User: The target is a four helix bundle protein from Eubacteriales, and the binder is a 90-residue minibinder.
Target sequence: MLVNQLLRSGTSIGANIREAFYGHSRADFIAKLQIALKECAESEYWLELLLESGYCTQQAPLSHCVELKKLLIASLNTAKSKQGNSPQLL
Starting binder, the first parent: DDDDDIQLRIIRILVNLHLWLVELVWSVLAEDDEDDEEIEEVKDETRKFIKVLEEFYKDIDDDTEESRALKELIKKAIDKFKKYLEEADN

This is the structural model for those sequences.
């Protein structure tokens, strides 16, 4: 169960980042990165539960997930400031 | 470009996260007596990870040492995930 949730959120991160970086629209860039950020936060939650339950003893995947989350936040903040649009998320 | 450097860094962390997530899940399957439905669901999600990575491989230009190294990492990850699928079928 937890493993299935982690896999689903993990694949969604990658799919949405790809659409953001290589999609057709700058407006979609922000929208797709916001989705990726949400899925990254969900993956972080599942990884924390796996560590607490003892299924995972390695800290590296949580560290990768946290670093990715921070970079996505920074990229979103930069993109929102360059557009000059009203901030709607974050 | 600074934006291109940040994007390549995000993708590299994402690929390492994907490698770790898939490895974790397959190690759990090897230790537990999982039913056929759970095994098939993990196979399906692994195929989705492969598809996402194949799309990145096509999208990333290989005009720098950094982008070429990233594409090689992606190819190694794809090969590893395919190996998990082959072993599960046998």
């Amino acid at each position: 169960m937890l493993v299935n949730q982690l896999l689903r959120s993990g694949t969604s991160i990658g799919a949405n980042i790809r659409e953001a970086f290589y999609g057709h629209s700058r407006a979609d860039f922000i929208a797709k990165l916001q989705i990726a950020l949400k899925e990254c936060a969900e993956s972080e939650y599942w990884l924390e539960l796996l560590l607490e339950s003892g299924y995972c003893t390695q800290q590296a995947p949580l560290s990768h997930c946290v670093e990715l989350k921070k970079l996505l936040i920074a990229s979103l903040n930069t993109a929102k400031s360059k557009q000059g649009n009203s901030p709607q998320l974050l | 470009d600074d934006d291109d450097d940040i994007q390549l860094r995000i993708i590299r962390i994402l690929v390492n996260l994907h490698l770790w997530l898939v490895e974790l899940v397959w190690s759990v399957l090897a230790e537990d007596d999982e039913d056929d439905e759970e095994i098939e669901e993990v196979k399906d999600e692994t195929r989705k990870f492969i598809k996402v990575l194949e799309e990145f491989y096509k999208d990333i230009d290989d005009d720098t040492e950094e982008s070429r190294a990233l594409k090689e990492l992606i190819k190694k990850a794809i090969d590893k995930f395919k190996k998990y699928l082959e072993e599960a079928d046998n």
The structures and the verdicts on binding discussed here all come from computation; none has been measured. The first mutant has three swaps on binder helix 2: Glu45His, Phe49Val and Asp59Ile. In the parent, Glu45 packs on target Leu7 and Arg8 and hydrogen-bonds to Thr11, Phe49 covers Leu7, Gly10 and Thr11, and Asp59 forms a salt bridge with Arg18 and packs on Tyr22. Hypothetically, would these swaps make the binder worse at binding the target or better?

Expert: Worse, by a wide margin, according to the prediction, so the parent stays. His45 keeps Leu7 and Arg8 but loses the bond to Thr11, Val49 reaches only Thr11, and Ile59 just grazes Phe21 and Tyr22. A likely factor is that Ile59 has no charge to pair with Arg18, though the three swaps can't be separated.

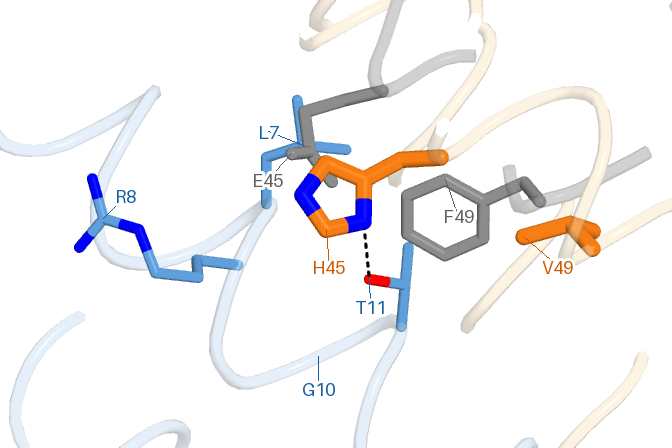
Close-up of Glu45His and Phe49Val, with the old side chains gray, the new ones orange, and target Leu7, Arg8, Gly10 and Thr11 blue. Only one of the repeated predictions is pictured each time, with dashes for its possible hydrogen bonds; the discussion ignores those that don't recur across predictions.

User: Next, Ile13Tyr and Leu24Asn on helix 1, with Glu55Lys on helix 2. Ile13 packs on target His64, Glu67 and Leu68, Leu24 on Cys56, and Glu55 on Arg18. Does this mutant weaken or strengthen binding to the target?

Expert: It weakens it, and the predicted drop is large. The parent is unchanged. Tyr13 trades Leu68 for Leu71, Asn24 hydrogen-bonds to Gln58 instead of packing on Cys56, and Lys55 moves to Tyr22. Lys55 probably suits this spot poorly, since it brings positive charge to the neighborhood of Arg18, but its share of the loss is unknown.

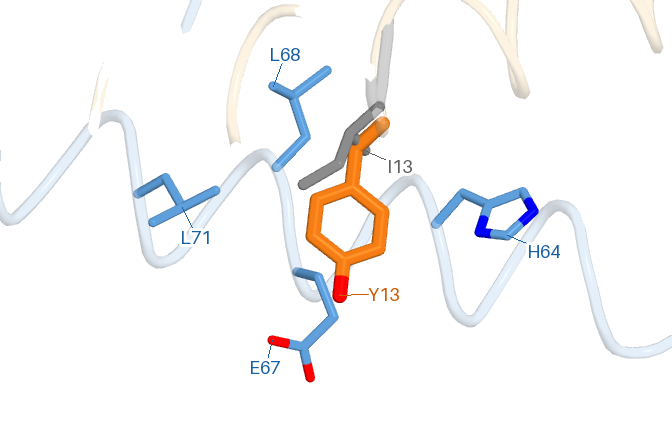
Close-up of Ile13Tyr beside target His64, Glu67, Leu68 and Leu71.

User: Now Leu24Arg, Glu55Lys and Phe56Tyr. Leu24 and Glu55 have the contacts just described, and Phe56, on helix 2, packs on target Ile17, Arg18 and Tyr22. True or false: with these swaps, the binder no longer binds the target as well as the parent.

Expert: True; it is predicted to bind far less well, and the parent stays. Arg24 hydrogen-bonds to the backbone of Tyr55. Lys55 still packs on Arg18, now with like charges close together. Tyr56 hydrogen-bonds to the backbone of Gly14 and Arg18 but gives up Ile17 and Tyr22. The repulsion at Arg18 is a plausible contributor, not a proven one.

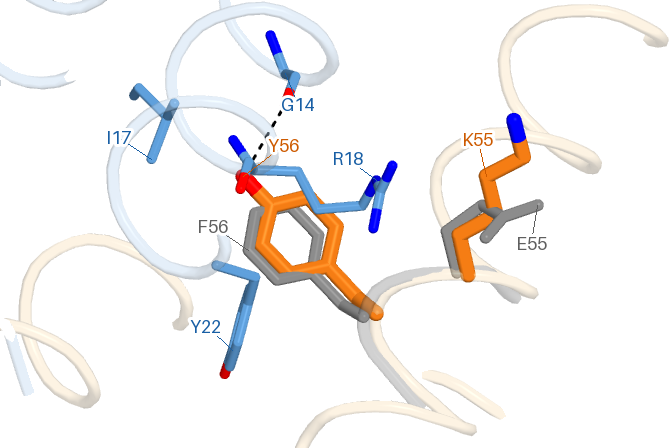
Close-up of Glu55Lys and Phe56Tyr with target Gly14, Ile17, Arg18 and Tyr22.

User: Three swaps on helix 1 follow: Arg9Lys, Leu14Ala and Leu21Val. Arg9 forms a salt bridge with target Glu67 and packs on Leu71, Leu14 packs on Ile13, Gly14 and Ile17, and Leu21 packs on Leu6. Does this mutant strengthen the binding of the binder to the target?

Expert: No, predicted binding stays about the same, and the parent is kept. Lys9 holds Leu71 without the salt bridge, Ala14 only skims Ile17 and Leu68, and Val21 still packs on Leu6. The contacts look thinner, yet the prediction shows no clear cost; they don't explain why.

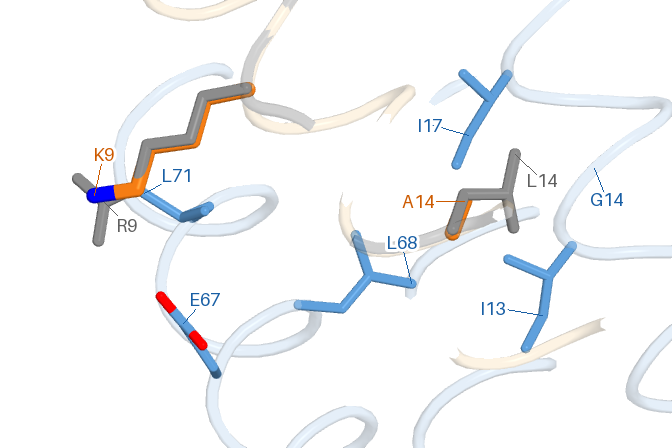
Close-up of Arg9Lys and Leu14Ala with target Ile13, Gly14, Ile17, Glu67, Leu68 and Leu71.

User: Back to helix 2, with Glu45Lys and Asp59Glu. Glu45 touches target Leu7, Arg8 and Thr11, and Asp59 pairs with Arg18 and packs on Tyr22. Hypothetically, would that make the binder worse at binding the target or better?

Expert: Worse, the prediction says, so the parent stays. Lys45 packs on Leu7 and Thr11 but no longer on Arg8, while Glu59 keeps Tyr22 and loses the salt bridge. Lys45 and Arg8 are both positive, which may be part of the problem.

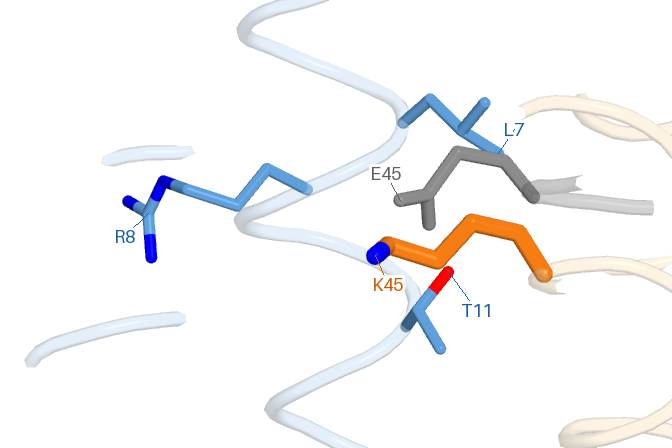
Close-up of Glu45Lys with target Leu7, Arg8 and Thr11.

User: Then Leu14Tyr and Leu17Asp on helix 1. Leu14 packs on target Ile13, Gly14 and Ile17, and Leu17 on His64 and Cys65. Does this mutant weaken or strengthen binding to the target?

Expert: It is predicted to weaken it, and the parent holds. Tyr14 hydrogen-bonds to the backbone of Gly10 and packs on Ile13, Gly14 and Leu68, but not Ile17. Asp17 hydrogen-bonds to His64 and packs on it, losing Cys65. Putting a charged side chain where an apolar one packed may outweigh the new hydrogen bonds.

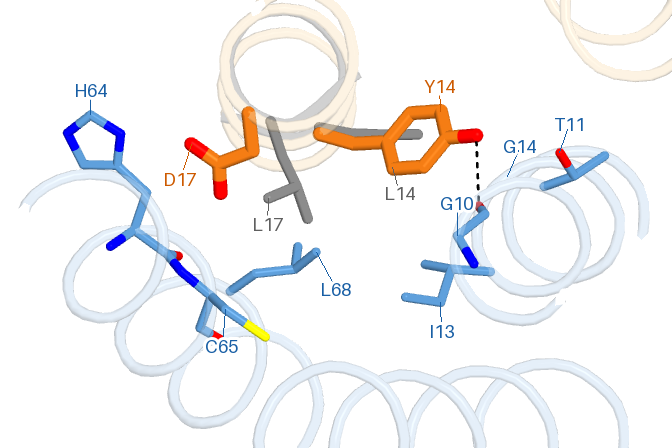
Close-up of Leu14Tyr and Leu17Asp with target Gly10, Thr11, Ile13, Gly14, His64, Cys65 and Leu68.

User: Consider Ile11Leu on helix 1 with Glu55Asp and Asp59Ile on helix 2. Ile11 packs on target Phe21, Glu55 packs on Arg18, and Asp59 pairs with Arg18 and packs on Tyr22. True or false: this mutant no longer binds the target as well as the parent.

Expert: True; the model expects a large loss, and the parent stays. Leu11 still packs on Phe21, and Asp55 both packs on Arg18 and forms a salt bridge with it. Ile59 keeps Tyr22 but has no charge for Arg18, the likeliest weak point among the three.

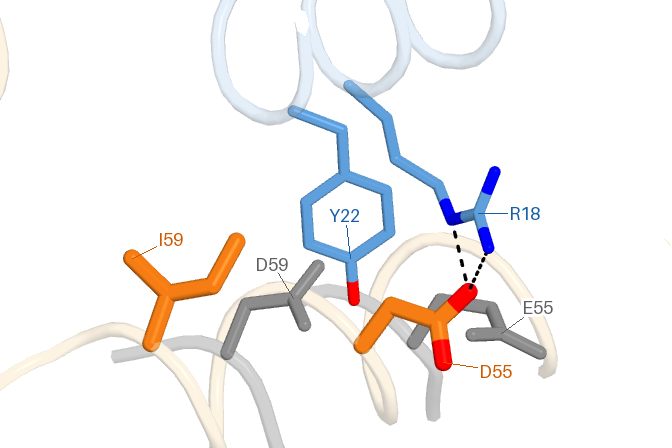
Close-up of Glu55Asp and Asp59Ile with target Arg18 and Tyr22.

User: Arg9Lys again, now with His18Met, both on helix 1. Arg9 pairs with target Glu67 and packs on Leu71, while His18 only brushes Gly10 and Gly14. Does this mutant strengthen the binding of the binder to the target?

Expert: Yes, it is predicted to strengthen binding, so Lys9 and Met18 carry forward in a new parent. Lys9 keeps Leu71 without the salt bridge to Glu67, and Met18 has no lasting contact with the target. These contacts don't explain the gain, and neither swap can be credited alone.

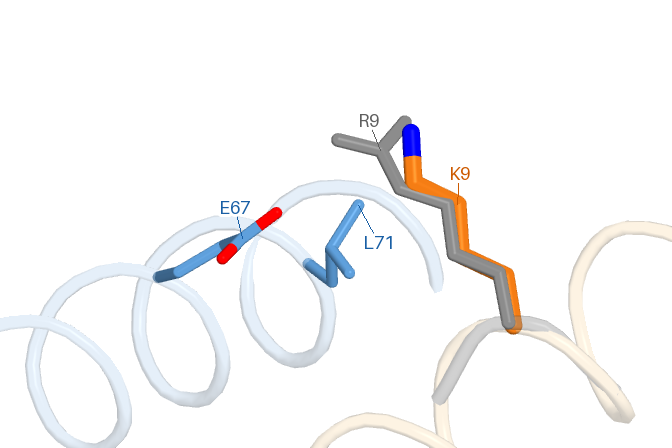
Close-up of Arg9Lys with target Glu67 and Leu71.

User: On that parent, Glu55Trp and Phe56Glu. Glu55 now both packs on target Arg18 and forms a salt bridge with it, and Phe56 packs on Gly14, Ile17, Arg18 and Tyr22. Hypothetically, would these swaps make the binder worse at binding the target or better?

Expert: Far worse, by prediction, and the parent stays. Trp55 still packs on Arg18 but can't form the salt bridge, and Glu56 hardly meets Arg18 at all. Replacing a broad aromatic side chain with a charged one probably costs the packing around Ile17 and Tyr22.

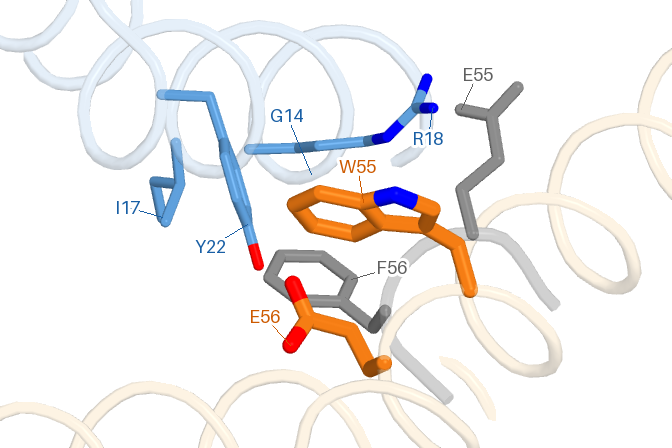
Close-up of Glu55Trp and Phe56Glu with target Gly14, Ile17, Arg18 and Tyr22.

User: Now Leu21Asn on helix 1, with Glu38Asn and Phe56Asp on helix 2. Leu21 packs on target Leu6, Glu38 grazes Met1, and Phe56 has the four contacts just listed. Does this mutant weaken or strengthen binding to the target?

Expert: It weakens it greatly, according to the prediction, and the parent is kept. The model can't place this mutant reliably on the target, so there are no new contacts to compare. Polar or charged side chains in place of Leu21 and Phe56 would be expected to suit their apolar neighbors poorly.

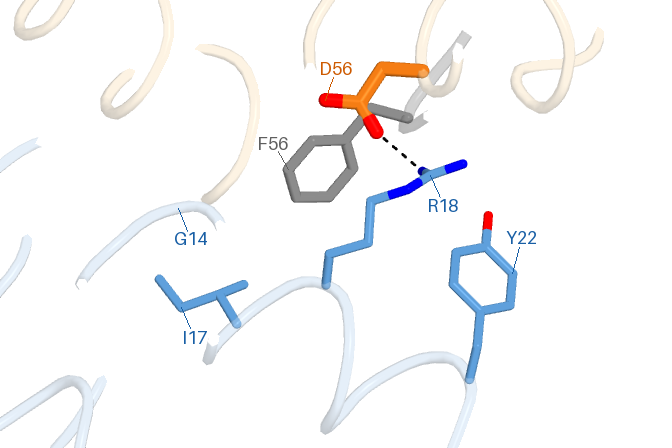
Close-up of Phe56Asp with target Gly14, Ile17, Arg18 and Tyr22.

User: Take Ile13Thr and Asn16Leu on helix 1 with Phe49Leu on helix 2. Ile13 packs on target His64, Glu67 and Leu68, Asn16 on His64, and Phe49 on Leu7, Gly10 and Thr11. True or false: with these swaps, the binder no longer binds the target as well as the parent.

Expert: False; it is predicted to bind better, and all three swaps join the parent. Thr13 keeps all three contacts, Leu16 stays on His64, and Leu49 keeps Gly10 and Thr11 but not Leu7. Leu49 may be a good compromise in size, though the gain belongs to the set.

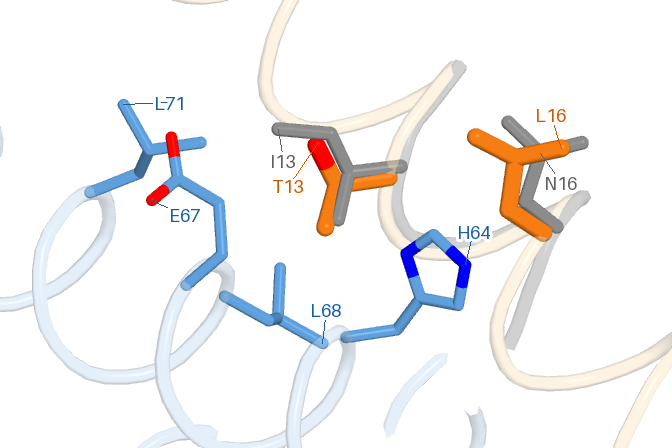
Close-up of Ile13Thr and Asn16Leu with target His64, Glu67, Leu68 and Leu71.

User: Next, Lys9Ile and Ile11Asp on helix 1. Lys9 packs on target Leu71 and Ile11 on Phe21. Does this mutant strengthen the binding of the binder to the target?

Expert: No, predicted binding gets weaker, and the parent stays. Ile9 still packs on Leu71, but Asp11 makes only marginal contact with Ile17, Phe21 and Tyr22. A charged Asp is probably a poor partner for Phe21.

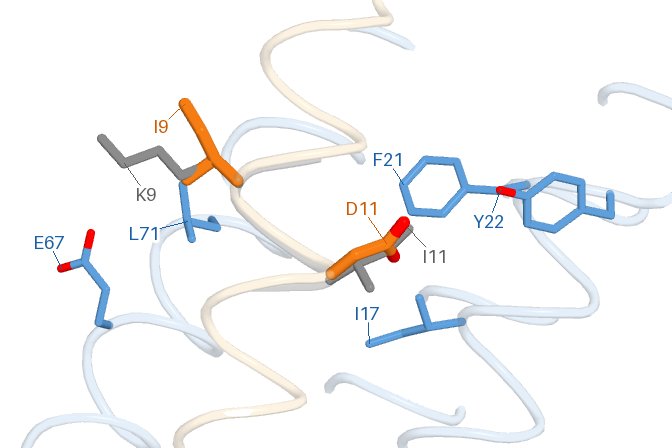
Close-up of Lys9Ile and Ile11Asp with target Ile17, Phe21, Tyr22, Glu67 and Leu71.

User: Then Leu21Ala, Glu45Gln and Glu55Lys. Leu21 packs on target Leu6, Glu45 on Leu7 and Arg8, and Glu55 packs on and pairs with Arg18. Hypothetically, would that make the binder worse at binding the target or better?

Expert: Worse, the model predicts, so the parent stands. Ala21 barely reaches Leu6 and Leu7, Gln45 keeps its two contacts without the negative charge, and Lys55 sits against Arg18. That last pairing of like charges is a reasonable suspect, but the other swaps may matter too.

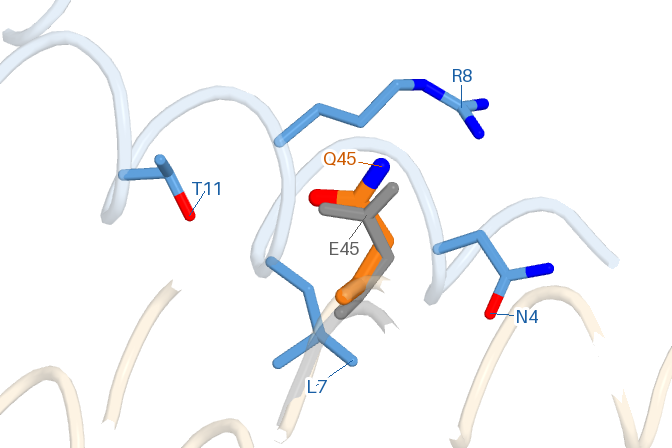
Close-up of Glu45Gln with target Asn4, Leu7, Arg8 and Thr11.

User: Two larger side chains on helix 2: Glu45Trp and Val52Tyr. Glu45 packs on target Leu7 and Arg8, and Val52 on Gly14. Does this mutant weaken or strengthen binding to the target?

Expert: It weakens it, with a large predicted loss, and the parent stays. Trp45 packs on Leu7, Arg8 and Thr11, and Tyr52 on Thr11, Ala15 and Arg18. Those are more contacts, not fewer, but Leu49 loses Gly10 and Phe56 loses Gly14. The added bulk may disturb the packing of its neighbors.

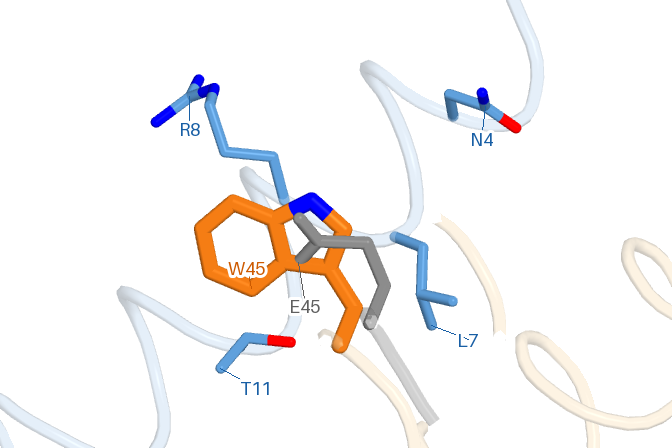
Close-up of Glu45Trp with target Asn4, Leu7, Arg8 and Thr11.

User: Now Val25Pro on helix 1 and Leu49Glu on helix 2. Val25 packs on target Val3 and Leu7, and Leu49 on Gly10 and Thr11. True or false: this mutant no longer binds the target as well as the parent.

Expert: True; it is predicted to bind less well, and the parent is unchanged. Pro25 keeps both contacts, while Glu49 packs on and hydrogen-bonds to Thr11 but leaves Gly10. Proline fits poorly inside a helix, which may matter here, though Glu49 could equally be at fault.

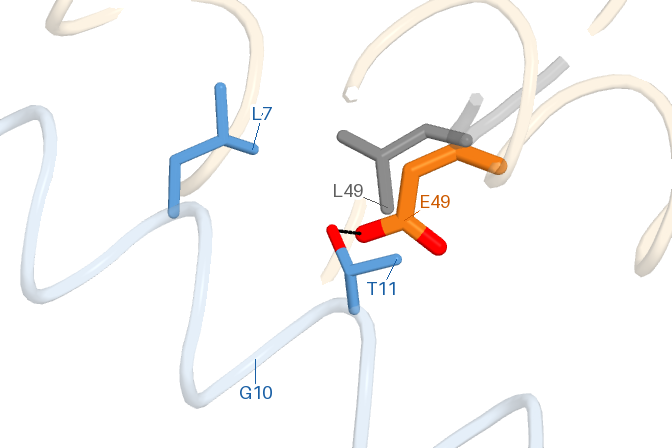
Close-up of Leu49Glu with target Leu7, Gly10 and Thr11.

User: On helix 1, Asp3Glu and Leu17Phe. Asp3 forms a salt bridge with target Lys82, and Leu17 packs on Pro61, His64 and Cys65. Does this mutant strengthen the binding of the binder to the target?

Expert: No, predicted binding stays about the same, so the parent is kept. Glu3 preserves the salt bridge, as its matching charge would suggest. Phe17 packs only on Cys65, a narrower contact with no clear predicted penalty.

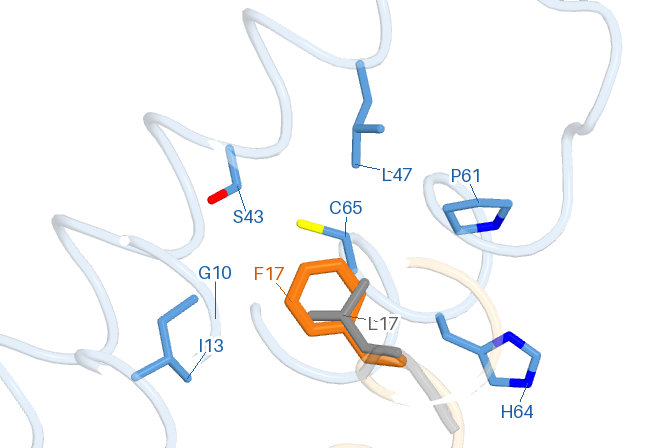
Close-up of Leu17Phe with target Gly10, Ile13, Ser43, Leu47, Pro61, His64 and Cys65.

User: Next, Leu16Lys and Val25Ala on helix 1 with Asp59Glu on helix 2. Leu16 packs on target His64, Val25 on Val3 and Leu7, and Asp59 pairs with Arg18 and packs on Tyr22. Hypothetically, would these swaps make the binder worse at binding the target or better?

Expert: Neither, by prediction; it comes out level, and the parent stays. Lys16 remains on His64, Ala25 keeps only Leu7, and Glu59 keeps Tyr22 without the salt bridge. Leu24 picks up Val3, which may partly make up for the smaller Ala25.

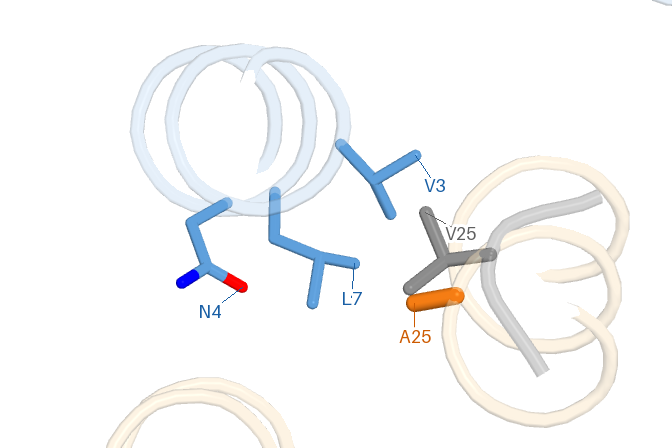
Close-up of Val25Ala with target Val3, Asn4 and Leu7.

User: Then Gln7Tyr on helix 1, with Glu41Asp and Phe56Ile on helix 2. Gln7 packs on target Phe21, Glu41 hydrogen-bonds to Asn4, and Phe56 packs on Gly14, Ile17, Arg18 and Tyr22. Does this mutant weaken or strengthen binding to the target?

Expert: It weakens it, and the predicted loss is large; the parent stays. Tyr7 still packs on Phe21, and Asp41 keeps Asn4 while adding a salt bridge with Arg8. Ile56 retains only Arg18. Ile is apolar but smaller than Phe and not aromatic, so it probably can't fill the same space.

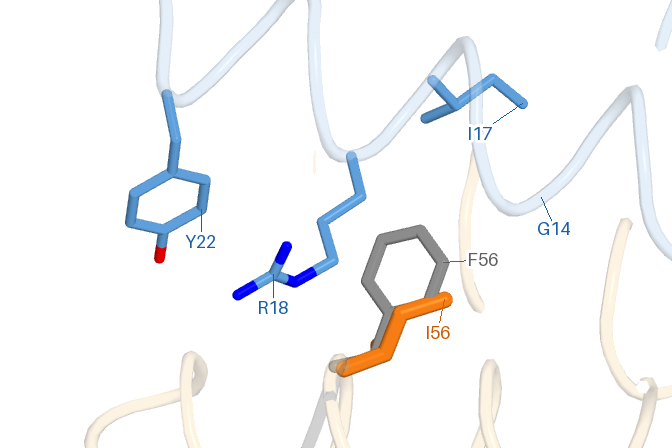
Close-up of Phe56Ile with target Gly14, Ile17, Arg18 and Tyr22.

User: Now Trp20Ser on helix 1 and Lys48Asp on helix 2. Trp20 packs on target Gln58, Ala60, Pro61 and His64, and Lys48 just touches Thr11. True or false: with these swaps, the binder no longer binds the target as well as the parent.

Expert: False; it is predicted to bind better, and both swaps are carried into the parent. Ser20 keeps Ala60 and Pro61, Asp48 still just touches Thr11, and Leu24 gains Pro61. The small Ser20 may leave room for Leu24 there, but the two swaps were not separated.

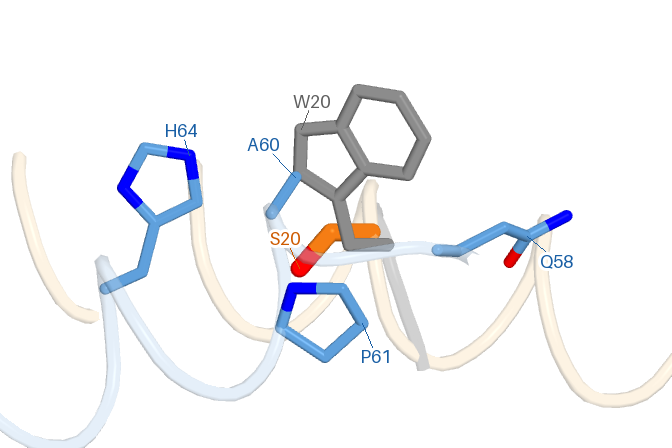
Close-up of Trp20Ser with target Gln58, Ala60, Pro61 and His64.

User: Which design is best overall, and what does this target want from a binder?

Expert: The best is this last mutant, predicted to bind far better than the start. It carries Arg9Lys, Ile13Thr, Asn16Leu, His18Met, Trp20Ser, Lys48Asp and Phe49Leu.
Final binder: DDDDDIQLKIIRTLVLLMLSLVELVWSVLAEDDEDDEEIEEVKDETRDLIKVLEEFYKDIDDDTEESRALKELIKKAIDKFKKYLEEADN

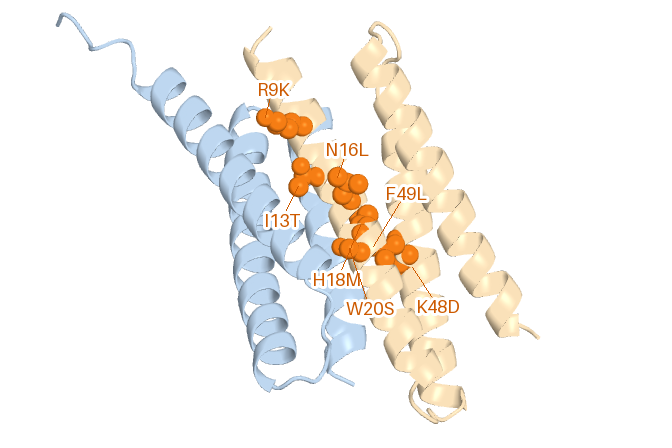
The whole final complex, with the target pale blue, the binder pale orange, and the side chains that differ from the start as orange spheres.

User: And the lessons?

Expert: The predictions favor an aromatic Phe at binder position 56, against target Gly14, Ile17, Arg18 and Tyr22. Mutants with Tyr, Ile, Glu or Asp there all fall far behind, though always with other swaps present. Around Arg18, they favor acidic side chains at 55 and 59. Lys55 appears only in weaker mutants, as does Ile59, while Glu59 is level in one mutant and weaker in another. Glu45, near Arg8, is also best kept: His, Lys, Gln and Trp all appear in losing sets.

On helix 1, apolar side chains suit positions 11, 17, 21 and 24, which face mainly Phe21, the Pro61 to Cys65 stretch, Leu6, and Cys56 with Pro61. Polar or charged replacements there come only in weaker mutants. Size has some slack: Ala14, Val21, Phe17 and Ala25 all occur in mutants that hold level. Position 13 accepts Thr, position 20 accepts Ser, and Leu works at 49.

What to avoid, then, is positive charge beside Arg18, charge against the apolar patches, and extra bulk at 45 and 52. Since most swaps were tried in groups, these are leanings of the model, not settled rules.